# Nanobody substitutions against bacterial holo-[acyl-carrier-protein] synthase

An acidic glutamate, flanked along its helix by a phenylalanine and an isoleucine, marks the site considered here on bacterial holo-[acyl-carrier-protein] synthase. The enzyme transfers a phosphopantetheine group from coenzyme A to acyl carrier protein. Every structure and every effect on binding described below is computed, not measured.

Target sequence: MIHGIGTDIVKISRIERSLQRTEGFAEKIFVSGEIEYCASKAYPAQHFAANFAMKEAFIKAFGISSAPGMRFHDFALRHYDDGRPFIELGGATKKLFDEKKLKTAHVSISHDTDYAVAFVVIEC

Starting nanobody (VHH): QVQLQESGGGLVQAGGSLRLSCAASGHTSSINTVGWFRQAPGKEREFVGAILLVMDRKSYADSVKDRFTISRDNAKNTVYLEMNNLKPEDTAVYYCAATDEYAALSTHEGAYPYWGQGTQVTVSS

Modelled complex:
């Protein structure tokens, strides 16, 4: 069963400008593990944009009108050894996910030179 | 501490426009999201719209989508709610709310620890 589907498209240059011009931007949005991962890449802004797109897509798939405030730090984009992405949940968001008896949040990421996109499907 | 003050409410005829302001003071650098809520007499407070400041990302309730617009002036620490094509059912006390946590564009009032006192908007038919 599908609980919800979410997608988000993020302009990479917008993320890059925020990283350069807004003090504490990365720390406000991403957990330390996400920051370390993205910063290790040849083109960090591309990966930060993908991580942000995942967070927005997850919230849309979950249904923002039916939940207490979700925090961006409650979930993170992680990667298996083969590079495939997955979503790690924690905090109040993990508890609410489990209370609603949701099973798995699946994610797919794509990006080009200008945009990053994420699709999230929440299975129940 | 963050303090919020709404202004710009008043009486307007149906089809008219108003712009509400939400001025923030205190530790304003910690504010991440500003939301607008409203409460009509005898009803529960409901979500109107919100802005995630760091990304200029906005969301609106379906009932006000395409009529209401959120904007901001960072230099003045002020968020605006532009309300166009107002209807009698838009009559309510309007509140701005803020969170210093990284809550996404939450529609739930429980995500917002800081609230203004409200400003009355009355739309006559």
């Amino acid at each position: 069963m599908i609980h919800g589907i979410g997608t988000d498209i993020v302009k990479i240059s917008r993320i890059e400008r925020s990283l350069q011009r807004t003090e504490g931007f990365a720390e406000k949005i991403f957990v330390s593990g996400e920051i370390e991962y993205c910063a290790s890449k040849a083109y960090p802004a591309q990966h930060f944009a993908a991580n942000f797109a995942m967070k927005e897509a997850f919230i849309k798939a979950f249904g923002i009108s039916s939940a207490p405030g979700m925090r961006f730090h409650d979930f993170a984009l992680r990667h298996y050894d083969d590079g495939r992405p997955f979503i790690e949940l924690g905090g109040a968001t993990k508890k609410l996910f489990d209370e609603k008896k949701l099973k798995t949040a699946h994610v797919s990421i794509s990006h080009d030179t200008d945009y990053a996109v994420a699709f999230v499907v929440i299975e129940c | 501490q963050v303090q919020l003050q709404e202004s710009g409410g008043g009486l307007v005829q149906a089809g008219g426009s108003l712009r509400l302001s939400c001025a923030a003071s205190g530790h304003t650098s910690s504010i991440n999201t500003v939301g607008w809520f409203r409460q009509a007499p005898g009803k529960e407070r409901e979500f109107v719209g919100a802005i995630l400041l760091v990304m200029d990302r906005k969301s609106y309730a379906d009932s006000v989508k395409d009529r209401f617009t959120i904007s901001r002036d960072n230099a003045k620490n002020t968020v605006y709610l532009e309300m166009n094509n107002l209807k009698p059912e838009d009559t309510a006390v309007y509140y701005c709310a803020a969170t210093d946590e990284y809550a996404a564009l939450s529609t739930h009032e429980g995500a917002y620890p800081y609230w203004g006192q409200g400003t009355q908007v009355t739309v006559s038919s």

Residues are numbered sequentially along each chain, without an antibody numbering scheme. All substitutions are in the nanobody, and each design is made from, and compared with, the best one so far, called the reference. The first reference is the starting nanobody, which cannot be placed on the target with confidence.

## M55→Q

M55→Q, in CDR2, is predicted to impair binding. Glutamine trades a hydrophobic thioether for a polar amide, but neither version has a reliable placement, so no contact explains the difference. The starting nanobody remains the reference.

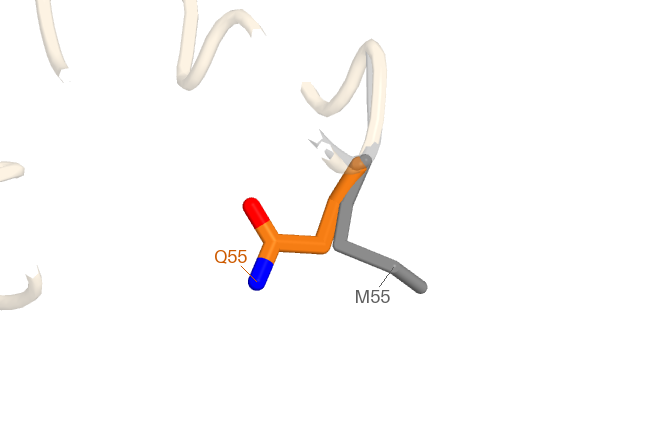
M55→Q, with the old binder laid onto the new pose and no target residue near enough to draw; close-ups show old side chains in gray, new ones in orange and target residues in blue. Dashes in these pictures mark polar contacts in a single prediction; the text follows the consensus of the predictions, so the two can differ.

## N32→E

With N32→E in CDR1, predicted affinity is lower. The substitution lengthens the side chain and adds a negative charge. The binding mode is again unresolved before and after, leaving the cause unknown, and N32 is kept.

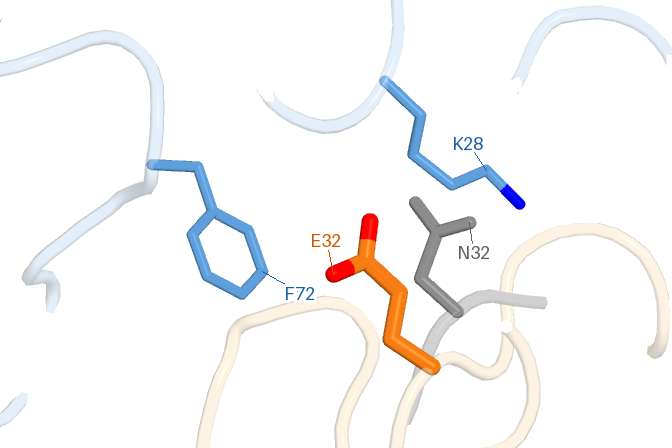
N32→E, shown with target K28 and F72.

## M55→L/A103→Y/S106→R/A111→D

The combination M55→L/A103→Y/S106→R/A111→D is predicted to improve binding. A defined interface now appears. In CDR2, L55 nestles against target I15, F25 and F52, a hydrophobic cluster well suited to leucine, and its backbone hydrogen-bonds to target R14.

In CDR3, R106 forms a salt bridge with target E56, the glutamate of the site. Y103 lies against target G69 and R71, while D111 rests on target P68 and hydrogen-bonds to the backbone of G69. All these contacts are chemically plausible, but the substitutions arrive together and none can be credited alone. This design becomes the reference.

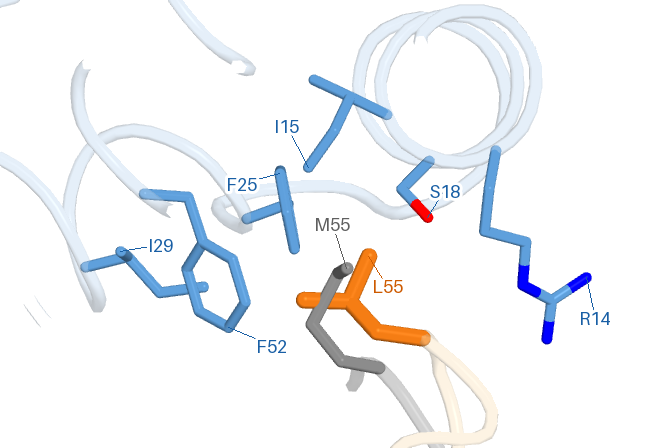
M55→L, shown with target R14, I15, S18, F25, I29 and F52.

## N32→K/L55→I/D100→E/E101→D

N32→K/L55→I/D100→E/E101→D is strongly disfavored by the calculation, and the defined binding mode is lost. In the reference, binder N32 only grazes target K28, E101 only grazes target R71, and D100 has no lasting contact. L55 is the most engaged of the four, so the branching of isoleucine next to the backbone may fit its cluster poorly. A lysine near target K28 could also be repelled. These possibilities cannot be separated, and the reference stands.

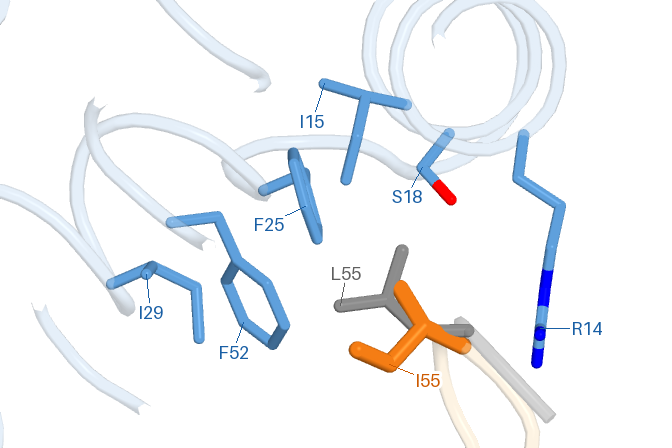
L55→I, shown with target R14, I15, S18, F25, I29 and F52.

## L55→G

Predicted affinity is far lower with L55→G, and the nanobody no longer settles in one place. Glycine could still offer a backbone hydrogen bond to target R14, but it has no side chain to cover I15, F25 and F52, and it loosens the loop. This single substitution suggests that the leucine side chain anchors CDR2. L55 is retained.

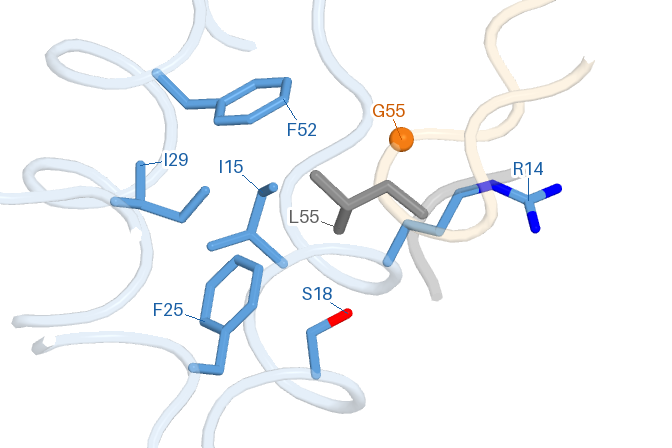
L55→G, shown with target R14, I15, S18, F25, I29 and F52.

## N32→D/D111→P

Together, N32→D/D111→P are predicted to be harmful, and the placement becomes uncertain. Binder N32 contributes little direct contact, whereas D111 touches target P68 and hydrogen-bonds to the G69 backbone. Proline has neither a carboxylate nor a backbone NH, and it restricts loop geometry. That may account for the decline, although N32→D could share in it. Neither is adopted.

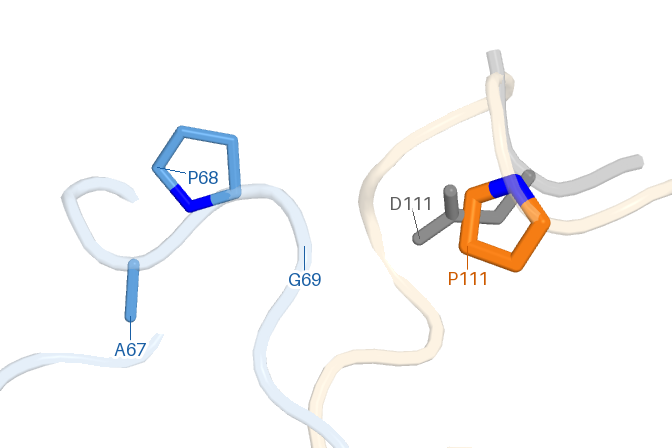
D111→P, shown with target A67, P68 and G69.

## L53→Y/L55→R/D56→E/Y102→K

The calculation heavily disfavors L53→Y/L55→R/D56→E/Y102→K and finds no dependable binding mode. Binder L53 and D56 have little or no contact in the reference. Y102, however, lies against target K28, I29 and F72 and shares a backbone hydrogen bond with F72. Lysine there removes an aromatic ring and brings positive charge near target K28, while arginine at 55 puts charge into the hydrophobic cluster beside target R14. Either could plausibly disrupt the interface. The reference is unchanged.

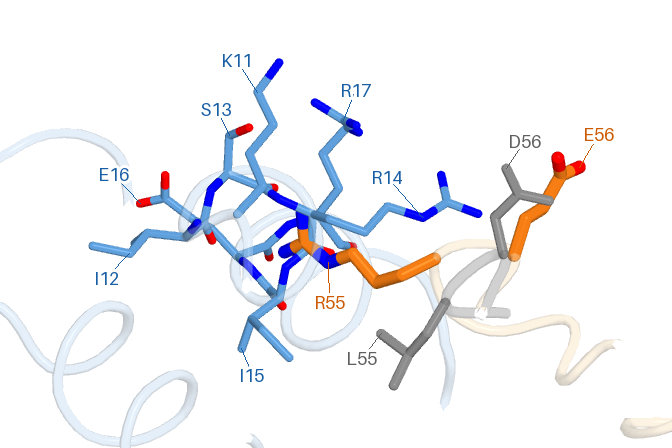
L55→R/D56→E, with the variant laid onto the earlier design's pose beside target residues K11 through R17.

## N32→Y

N32→Y is predicted to impair binding, although the complex stays defined. The tyrosine makes fuller contact with target K28 than asparagine does, and binder L105 gains contact with target P68. Elsewhere, binder Y102 loses target K28, V54 loses T22 and Y103 loses G69. The ring seems to gain its contact at the expense of established ones, so N32 stays.

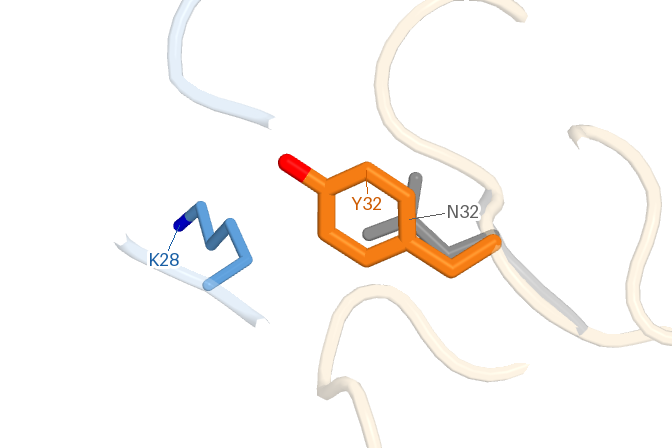
N32→Y, shown with target K28.

## A104→D

A104→D, in CDR3, is predicted to be very harmful, leaving no trustworthy placement. In the reference, the alanine is tucked among target I59, M70, F72 and F75, and its backbone hydrogen-bonds to that of M70. Aspartate is larger and charged, and burying it in this nonpolar pocket would probably cost hydration without supplying a partner. A104 is retained.

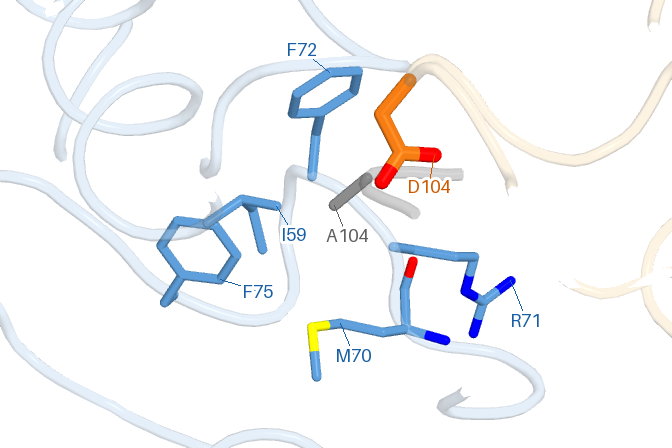
A104→D, with the variant laid onto the earlier design's pose beside target I59, M70, R71, F72 and F75.

## L52→K/R57→E/Y103→L/D111→S

For L52→K/R57→E/Y103→L/D111→S, predicted affinity drops sharply and the interface is no longer resolved. Binder L52 and R57 both touch target F52 in the reference, and R57 forms a salt bridge with target D8, despite lying near the like-charged K60. Glutamate would turn that attraction into repulsion, and lysine at 52 would set a charge against an aromatic ring. The contacts of Y103 and D111 with the target's P68–R71 loop are also at stake. No single cause can be assigned, and all four are discarded.

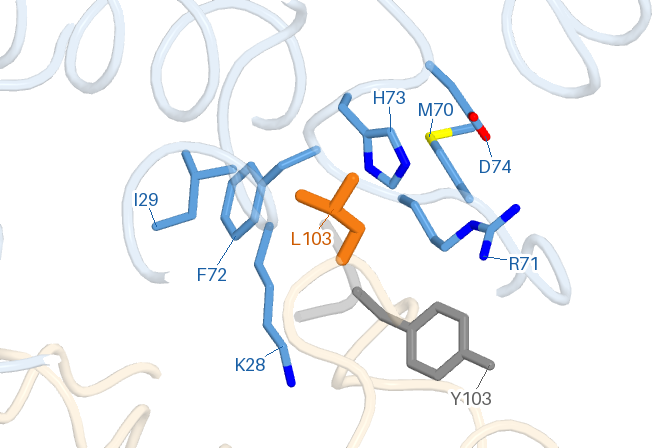
Y103→L, with the variant laid onto the earlier design's pose beside target K28, I29, M70, R71, F72, H73 and D74.

## L55→V/A104→T

L55→V/A104→T is predicted to impair binding severely, with no settled binding mode. Valine is shorter than leucine and may not reach across target I15, F25 and F52. Threonine adds bulk and a hydroxyl to the pocket formed by target I59, M70, F72 and F75. Either modest change could be responsible, and the reference keeps L55 and A104.

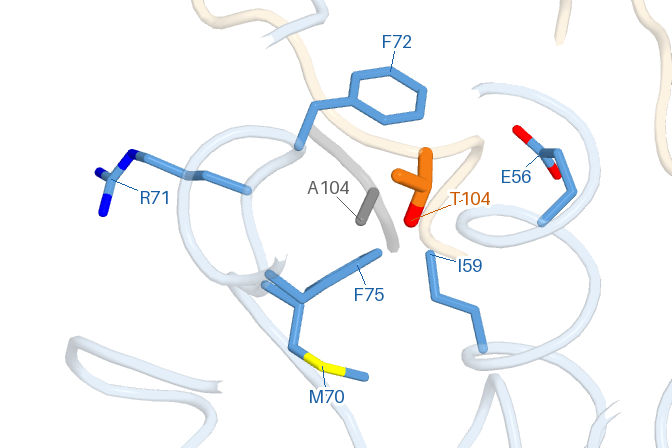
A104→T, shown with target E56, I59, M70, R71, F72 and F75.

## V54→A

V54→A, in CDR2, is favored by the calculation. Like valine, alanine touches target T22 and F25 and hydrogen-bonds through its backbone to S18. Further away, the backbone of binder D100 gains a hydrogen bond to target K28, while binder H108 loses one to target S66. The smaller side chain may let the nanobody seat differently, though the local contacts do not explain the gain. A54 enters the reference.

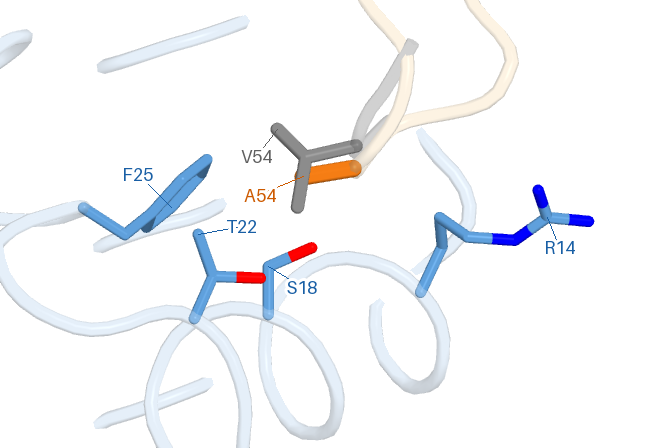
V54→A, shown with target R14, S18, T22 and F25.

## A104→W

With A104→W, predicted affinity is much lower and the placement becomes unreliable. Tryptophan is hydrophobic, like the pocket lined by target I59, M70, F72 and F75, but its indole is probably too large to enter while the backbone stays paired with M70. Taken with the aspartate and threonine designs, this suggests that the pocket restricts size. Alanine remains.

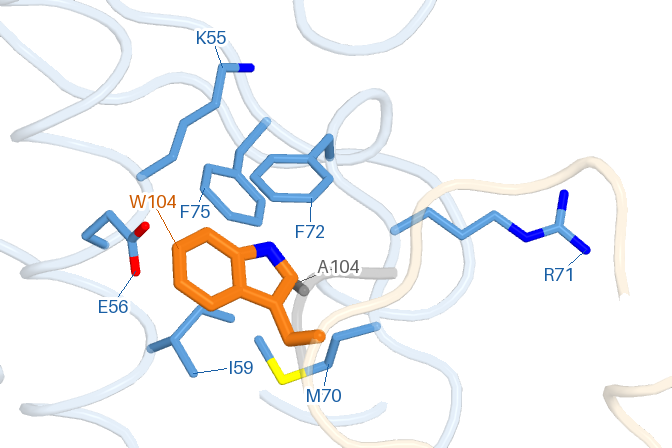
A104→W, shown with target K55, E56, I59, M70, R71, F72 and F75.

## D100→T/G110→E

The CDR3 pair D100→T/G110→E is predicted to be helpful. T100 gives up the backbone hydrogen bond to target K28 and only brushes that residue. E110 leans on target P68, where glycine has no persistent contact. Binder D111 also regains P68 and Y102 recovers its backbone bond with target F72, while L105 loses target M70. Better seating of CDR3 may underlie the gain, but neither substitution is tested alone. Both are carried forward.

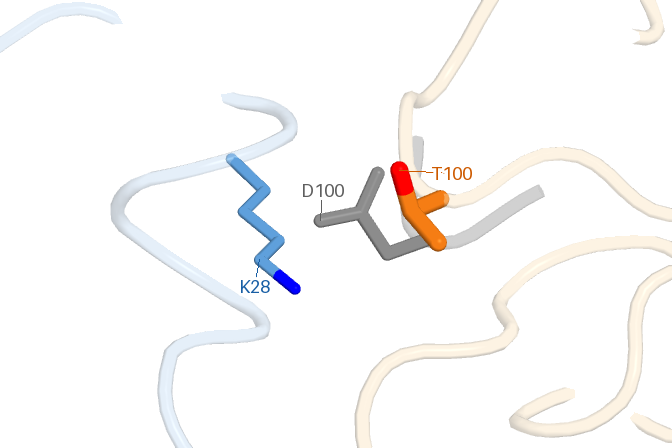
D100→T, shown with target K28.

## L105→S

L105→S is predicted to improve binding. Leucine rests on target S66 and A67, whereas serine lies against I59 and I64. Binder T107 now reaches target I64 too, and H108 hydrogen-bonds to the backbones of I64 and S65. Binder L52 loses target F52, and D111 loses P68. Removing bulk appears to let CDR3 approach the target loop closely enough to use its backbone groups. This design becomes the reference.

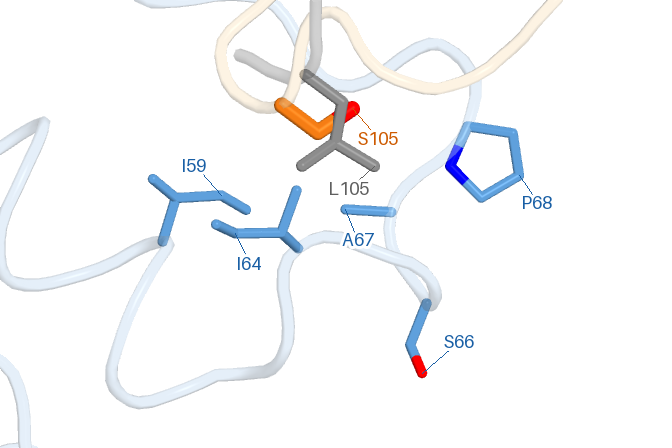
L105→S, shown with target I59, I64, S66, A67 and P68.

## The resulting nanobody

The best design overall carries V54→A/M55→L/D100→T/A103→Y/L105→S/S106→R/G110→E/A111→D. Its predicted binding is far better than that of the starting nanobody, although the modelled interface is only moderately confident.

Final sequence: QVQLQESGGGLVQAGGSLRLSCAASGHTSSINTVGWFRQAPGKEREFVGAILLALDRKSYADSVKDRFTISRDNAKNTVYLEMNNLKPEDTAVYYCAATTEYYASRTHEEDYPYWGQGTQVTVSS

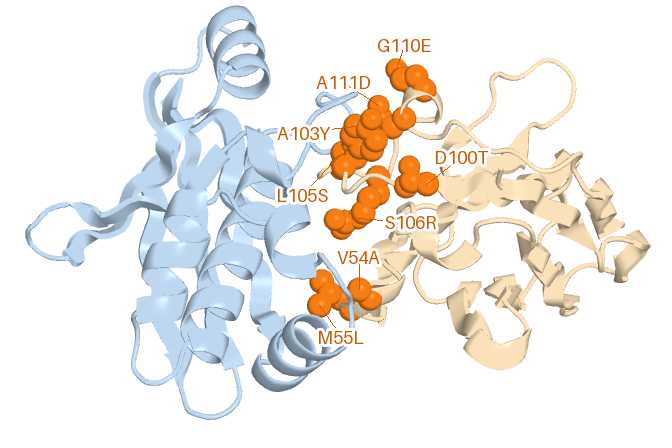
The whole final complex, with the target in pale blue, the binder in pale orange and side chains that differ from the start as orange spheres.

## What the predictions favor at this site

The predictions favor two nonpolar anchors of quite different size. Binder position 55 prefers leucine against target I15, F25 and F52, and position 104 prefers alanine beside target I59, M70 and F72. These have the clearest support, because single substitutions at each are predicted to be very harmful. Small residues are favored next door, with alanine at 54 and serine at 105.

Around these anchors, the final model pairs binder R57 with target D8 and E56, and R106 with E56. Binder Y102 covers target K28, I29 and F72, while Y103, T107, H108, E110 and D111 follow the target loop from I64 to R71, partly through hydrogen bonds to its backbone. These preferences are less certain, since they rest on modelled contacts and combined substitutions.

The calculations argue against removing the side chain at 55, adding charge or bulk at 104, and replacing N32 with glutamate or tyrosine. Designs that put branching near the backbone or charge at 55, or that reverse the charge at 57, are also disfavored, though only in combination with other substitutions.